The target was a secretion system C-terminal sorting domain-containing protein from Prevotella sp. P3-122, or possibly one domain of it.

Target sequence: MRVSCNDNTCVINVDVESKYPTTCCIYTLNGQLVANLAQEAKLSTGTHVFTHLYNKKGTYLVYFENGNIINIKKIIIK

The binder was a nanobody of 126 residues, numbered here sequentially along the chain rather than by an antibody scheme.

Starting sequence: QVQLVESGGGLVQAGDSLRLSCAASGRTSSIKAVAWFRQAPGKEREFVAAIFWIALYPYYADSVRGRFTISKDNAKNTVNLRMNSLKSEDTAIYYCAARTRASGSSVAYPEDYDYWGQGTQVTVSS

The site on the target combined strand residues, including Tyr27, Asn36, Leu61, Tyr63, Glu65, Ile70 and Ile72, with loop residues Leu29 to Leu33, Gln39 and Glu40. All structures and effects of swaps were inferred by computation, and none was measured. The starting nanobody, which served as the first working design, could not be placed on the target with confidence.

## Step 1: Ala55→Val

With Ala55→Val in CDR2, the variant was predicted to bind more weakly than the working design. Valine added branched, nonpolar bulk, but neither version had a reliable pose, so no contact could explain the drop. Alanine stayed.

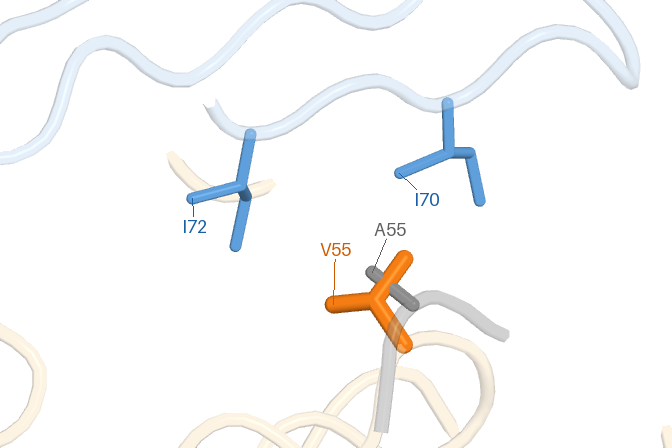
Ala55→Val with target Ile70 and Ile72, showing the old side chain in gray, the new one in orange and target residues in blue. Dashes in these pictures mark polar contacts in a single prediction; some don't hold up in repeat predictions, and the text doesn't count them.

## Step 2: Phe52→Leu

Predicted affinity went down for Phe52→Leu, also in CDR2. Leucine kept the position hydrophobic while giving up the flat aromatic ring. The placement remained uncertain, leaving the cause open, and phenylalanine was retained.

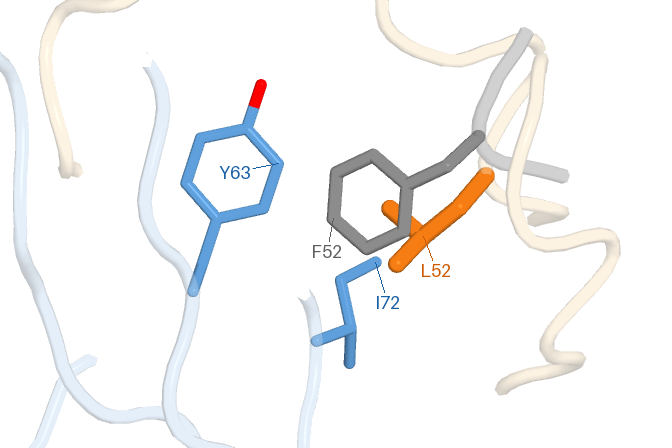
Phe52→Leu with target Tyr63 and Ile72.

## Step 3: Tyr57→Leu

The calculation placed Tyr57→Leu below the working design. This CDR2 swap removed both a ring and a hydroxyl, but without a dependable pose neither loss could be blamed. It was discarded.

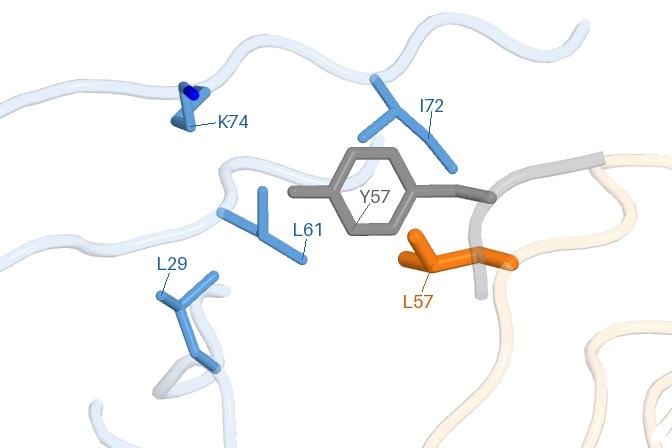
Tyr57→Leu with target Leu29, Leu61, Ile72 and Lys74.

## Step 4: Ser103→Leu

The Ser103→Leu variant, altered in CDR3, was predicted to bind more tightly than the working design. A confident pose now emerged, with the binder's Leu103 resting against target Tyr63 and its backbone hydrogen-bonding to target Gln39.

Serine could have offered the same backbone bond, but little nonpolar surface. The likely gain was therefore leucine's ability to cover an aromatic ring and help anchor the loop. This variant became the working design.

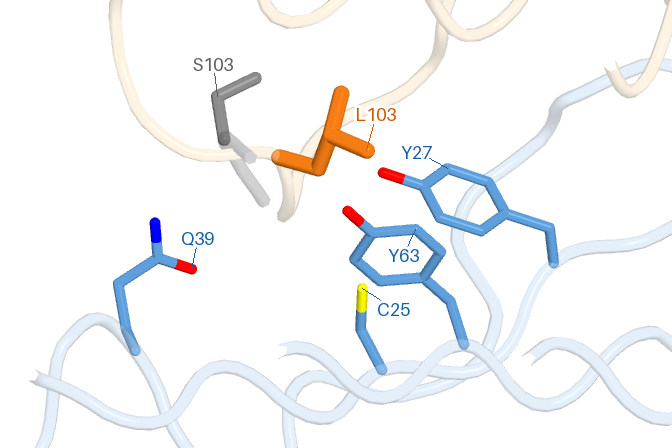
Ser103→Leu with target Cys25, Tyr27, Gln39 and Tyr63.

## Step 5: Val107→Phe

Expected affinity fell with Val107→Phe in CDR3. Valine had lain against target Gly31, and their backbones had shared a hydrogen bond. With phenylalanine the pose became uncertain, suggesting that the larger ring was hard to accommodate in this design. Valine stayed.

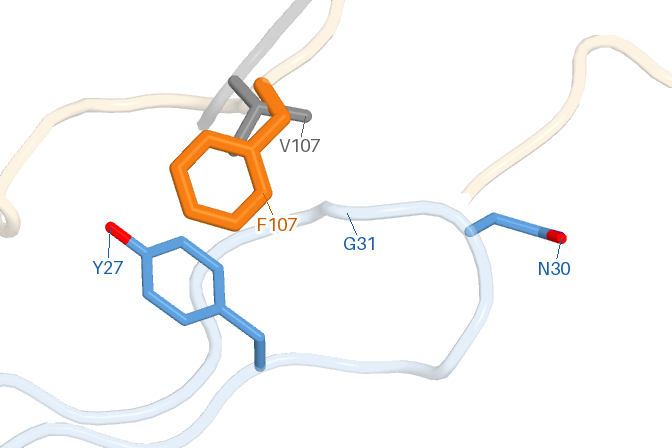
Val107→Phe with target Tyr27, Asn30 and Gly31.

## Step 6: Tyr109→Lys

Tyr109→Lys in CDR3 came out about level with the working design in the prediction. Tyrosine had only grazed target Gln32, and lysine found no lasting partner. A position so peripheral could apparently trade a ring for a charge at little cost. With nothing gained, the swap was set aside.

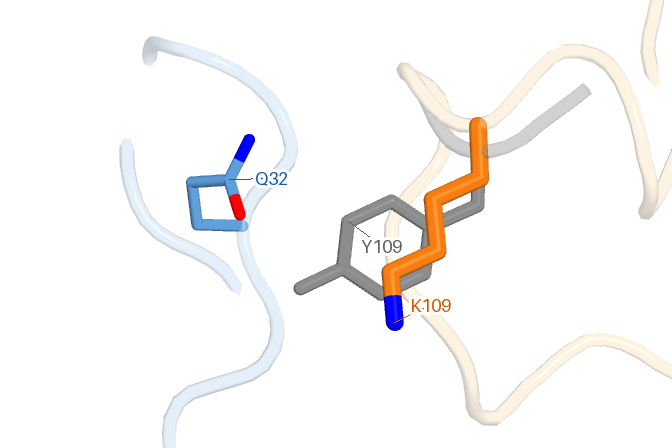
Tyr109→Lys with target Gln32.

## Step 7: Gly104→Asn

Weaker binding was predicted for Gly104→Asn. The backbone of this CDR3 glycine had hydrogen-bonded to target Tyr27 and Asn36, whereas the variant had no reliable placement. Glycine permits close approach and unusual backbone angles, and either might have mattered here. It was kept.

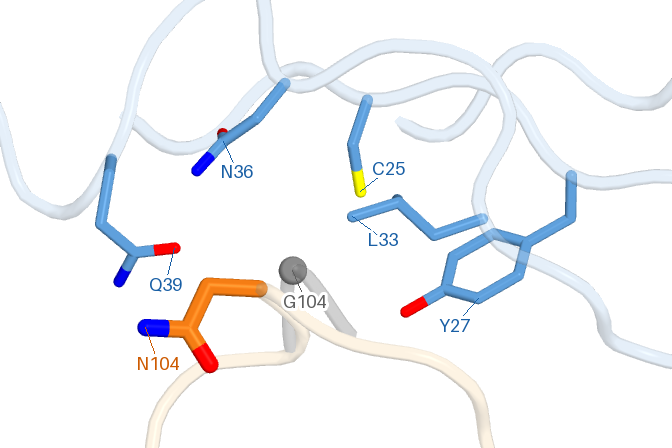
Gly104→Asn with target Cys25, Tyr27, Leu33, Asn36 and Gln39.

## Step 8: Gly104→His

Predicted affinity also dropped for Gly104→His. The pose that had supported glycine's bonds to target Tyr27 and Asn36 was again lost. Histidine's own capacity for hydrogen bonding apparently did not compensate, and the swap was not adopted.

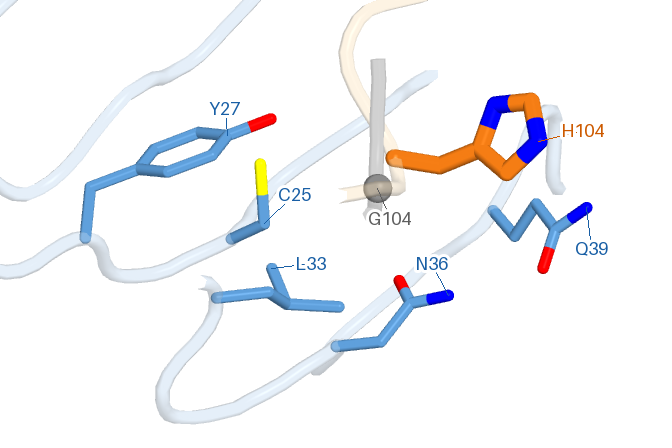
Gly104→His with target Cys25, Tyr27, Leu33, Asn36 and Gln39.

## Step 9: Gly104→Phe

The computation put Gly104→Phe far below the working design, and no trustworthy pose remained. Since polar and nonpolar replacements had both failed, the difficulty probably lay in having a side chain where the binder's backbone met target Tyr27 and Asn36. Glycine stayed.

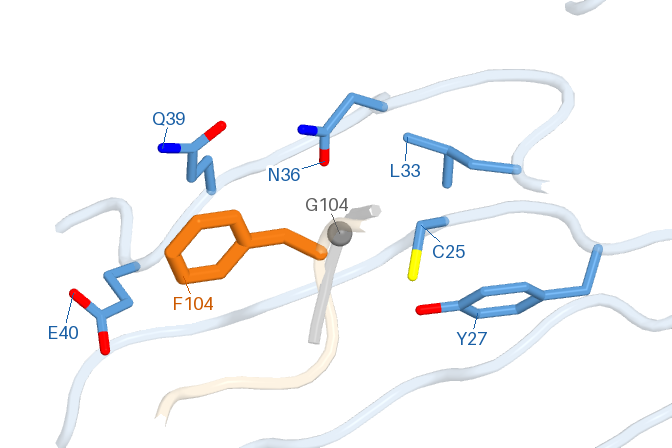
Gly104→Phe with target Cys25, Tyr27, Leu33, Asn36, Gln39 and Glu40.

## Step 10: Tyr59→Gly

The Tyr59→Gly variant in CDR2 was predicted to bind about as well as the working design. Tyrosine had pressed against target Leu29, Asn30, Gly31 and Leu61, while glycine merely brushed Leu29 and Asn30.

Elsewhere, the binder's Lys32, Phe52 and Tyr57 gained contacts with target Ile70, Leu61 and Lys74, respectively. These may have offset the loss, implying that the ring gave little net benefit despite all it touched. The working design was unchanged.

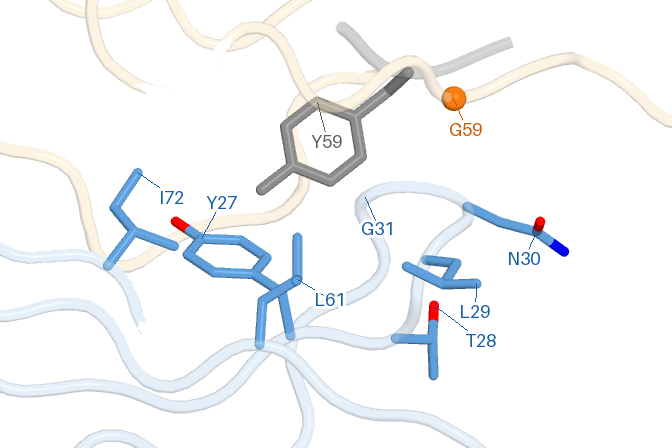
Tyr59→Gly with target Tyr27 through Gly31, Leu61 and Ile72.

## Step 11: Phe52→Glu

Modelled affinity fell sharply with Phe52→Glu. In the working design, this phenylalanine sat against target Tyr27, Tyr63 and Ile72, and the variant could not be placed confidently. Burying a carboxylate on such a hydrophobic patch would be costly. The earlier decline with leucine hinted that the ring's size or shape mattered too. Phenylalanine was retained.

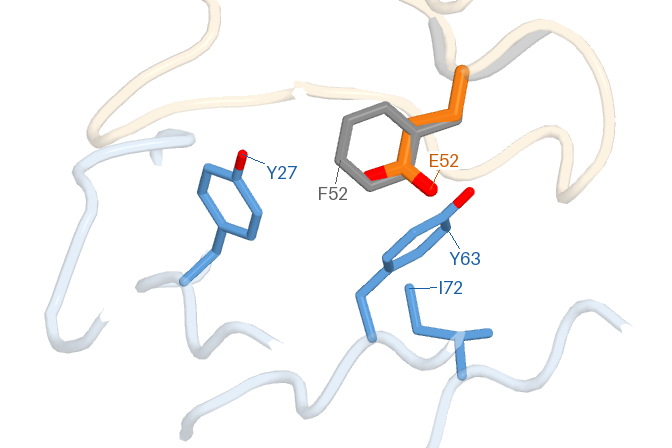
Phe52→Glu, laid onto the earlier design's pose, with target Tyr27, Tyr63 and Ile72.

## Step 12: Ser106→Lys

Ser106→Lys in CDR3 landed far below the working design in the prediction. Serine had lightly touched target Tyr27, Gly31, Gln32 and Leu33, and with lysine the pose became unreliable. Light contact evidently did not guarantee spare room: a long, charged side chain may have crowded this loop. The swap was dropped.

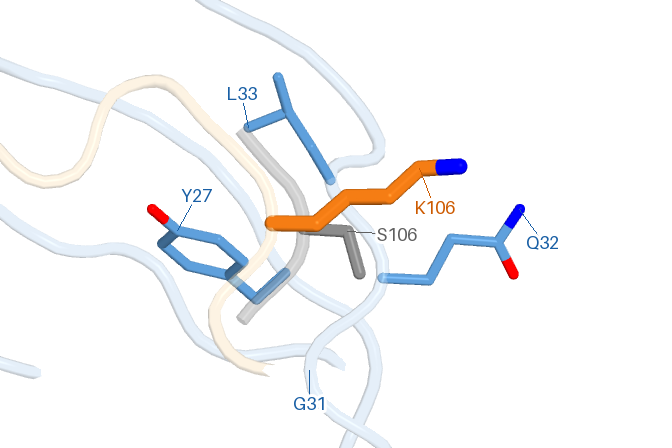
Ser106→Lys with target Tyr27, Gly31, Gln32 and Leu33.

## Step 13: Tyr59→Ile

The Tyr59→Ile variant was predicted to bind far more tightly than the working design. Of tyrosine's partners, target Leu29, Asn30, Gly31 and Leu61, isoleucine kept close contact with Asn30. The binder's framework residue Arg65 exchanged a hydrogen bond to target Asn30 for one to the backbone of target Leu29, and the binder's Val107 reached target Tyr27.

A compact, branched side chain may have let the surfaces settle together while preserving packing that glycine could not supply. Ile59 was carried forward alongside Leu103.

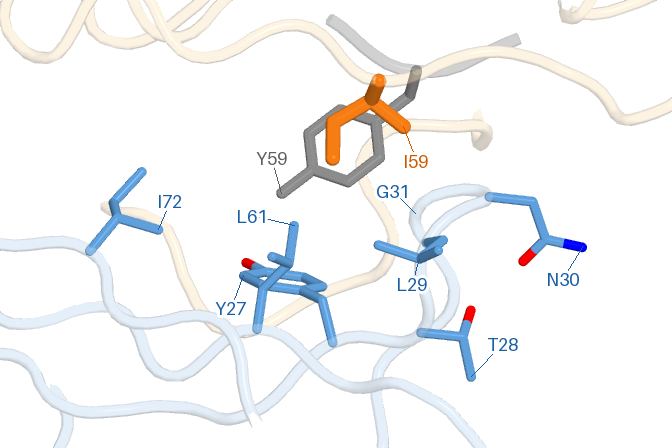
Tyr59→Ile with target Tyr27 through Gly31, Leu61 and Ile72.

## Step 14: Ala108→Leu

Predicted affinity declined with Ala108→Leu in CDR3. Alanine had skimmed target Asn30, Gly31 and Gln32, while leucine lay more firmly against Gly31 and Gln32. The contacts did not explain the decline, although this polar loop perhaps offered little reward for hydrophobic bulk. Alanine stayed.

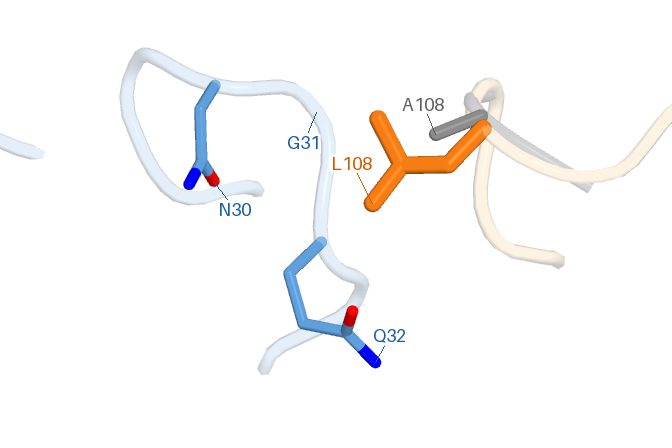
Ala108→Leu with target Asn30, Gly31 and Gln32.

## Step 15: Val107→Phe

Tried on the current sequence, Val107→Phe was computed to stand above the working design. Like valine, phenylalanine contacted target Tyr27 and Gly31 and kept the backbone bond with Gly31. The binder's Tyr60 gained a backbone-to-backbone bond with target Leu29. Meanwhile, its Phe52 lost contact with target Tyr27, and its Ser106 lost a bond to the backbone of target Gly31.

The same swap had been unfavorable in step 5, and the only difference in background was Tyr59→Ile. Both positions bordered the same target loop, so the smaller Ile59 plausibly made room for a ring against Tyr27. Phe107 joined the working design.

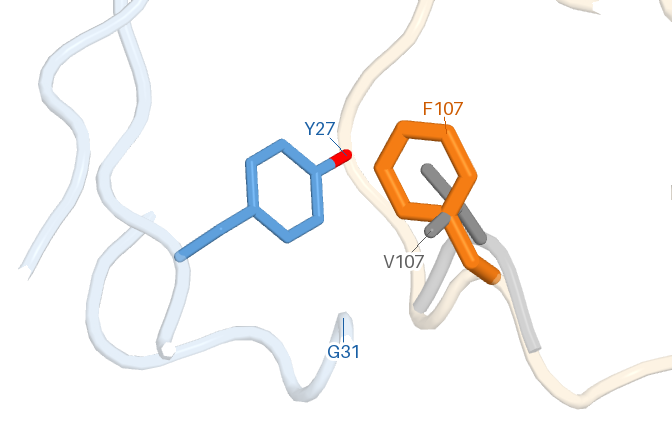
Val107→Phe with target Tyr27 and Gly31.

## Step 16: Phe107→Tyr

Much weaker binding was predicted for Phe107→Tyr. Phenylalanine had fitted against target Tyr27 and Gly31, but adding a single hydroxyl left no dependable pose. That group may have lacked space or been buried without a hydrogen-bond partner. Phenylalanine was kept.

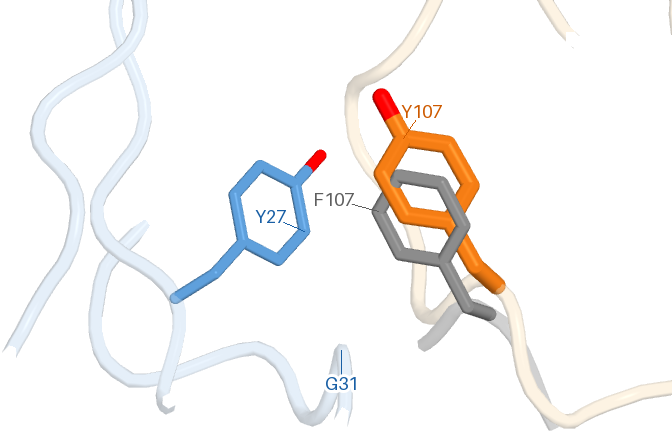
Phe107→Tyr with target Tyr27 and Gly31.

## Step 17: Gly104→Gln

Expected affinity went down with Gly104→Gln. This time a pose survived, with glutamine against target Gln39, and the binder's Ser106 regained its bond to the backbone of target Gly31. However, glycine's bonds to target Tyr27 and Asn36 disappeared, as did the bond from the binder's Leu103 to target Gln39. Making room for a side chain seemed to disrupt the loop's backbone bonding, so glycine remained.

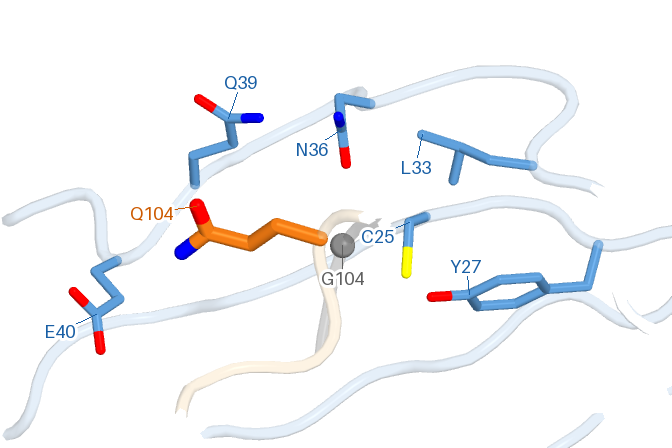
Gly104→Gln with target Cys25, Tyr27, Leu33, Asn36, Gln39 and Glu40.

## Step 18: Ala102→Lys

The prediction placed Ala102→Lys in CDR3 below the working design. Alanine had rested on target Glu40, and lysine touched both Gln39 and Glu40 without forming a salt bridge. The binder's Gly104 also lost its bond to target Asn36, suggesting that the longer side chain disturbed the loop. Alanine stayed.

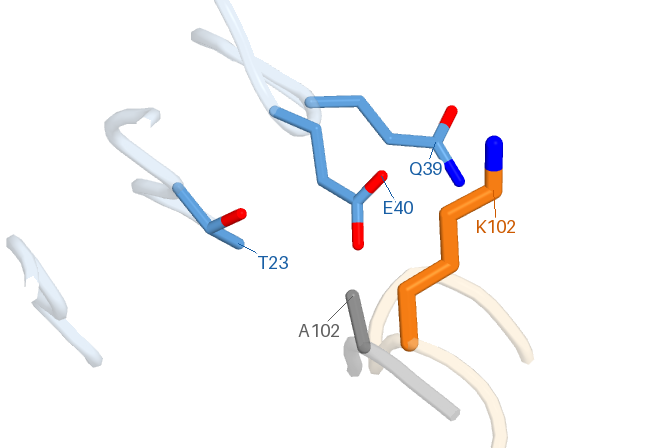
Ala102→Lys with target Thr23, Gln39 and Glu40.

## The resulting design

The best design carried Tyr59→Ile, Ser103→Leu and Val107→Phe. It had a confident modelled interface and was predicted to bind far better than the starting nanobody.

Final sequence: QVQLVESGGGLVQAGDSLRLSCAASGRTSSIKAVAWFRQAPGKEREFVAAIFWIALYPIYADSVRGRFTISKDNAKNTVNLRMNSLKSEDTAIYYCAARTRALGSSFAYPEDYDYWGQGTQVTVSS

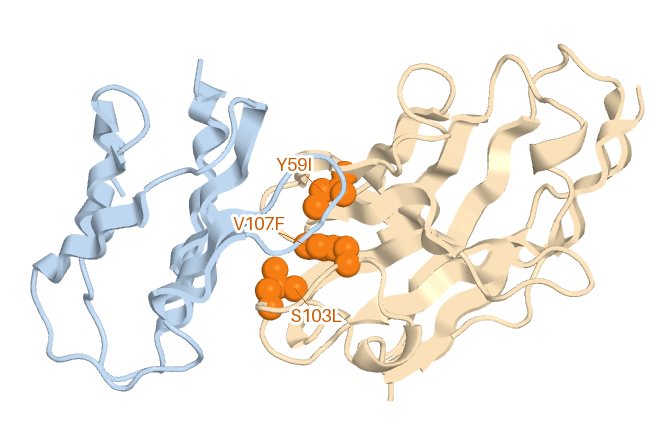
The whole final complex, with the target in pale blue, the binder in pale orange and side chains that differ from the start as orange spheres.

## What the target favored

On the target's strands, the predictions favored hydrophobic and aromatic cover. The binder's Phe52 and Leu103 met target Tyr63, while its Phe52, Ile54, Ala55 and Tyr57 together covered target Leu61, Ile70 and Ile72. The binder's Lys32 added a salt bridge to target Glu65, though its contribution was never tested.

Along the target's Leu29 to Gly31 loop, they favored a compact, branched Ile59 on the binder and, with that in place, Phe107. Framework residues Tyr60, Asp62 and Arg65 hydrogen-bonded to this loop. In CDR3, the backbone of residues 103 to 105 bonded to target Tyr27, Asn36 and Gln39, an arrangement best served by glycine at 104 and small residues at 102, 106 and 108.

The predictions argued against giving binder position 104 a side chain, putting an acid at 52, adding a hydroxyl to Phe107, or placing lysine at 102 or 106. Shrinking Phe52 or Tyr57 and enlarging Ala55 were also disfavored, though only tested before a pose had emerged. Overall, they favored close-fitting nonpolar side chains that left the backbone hydrogen bonds intact.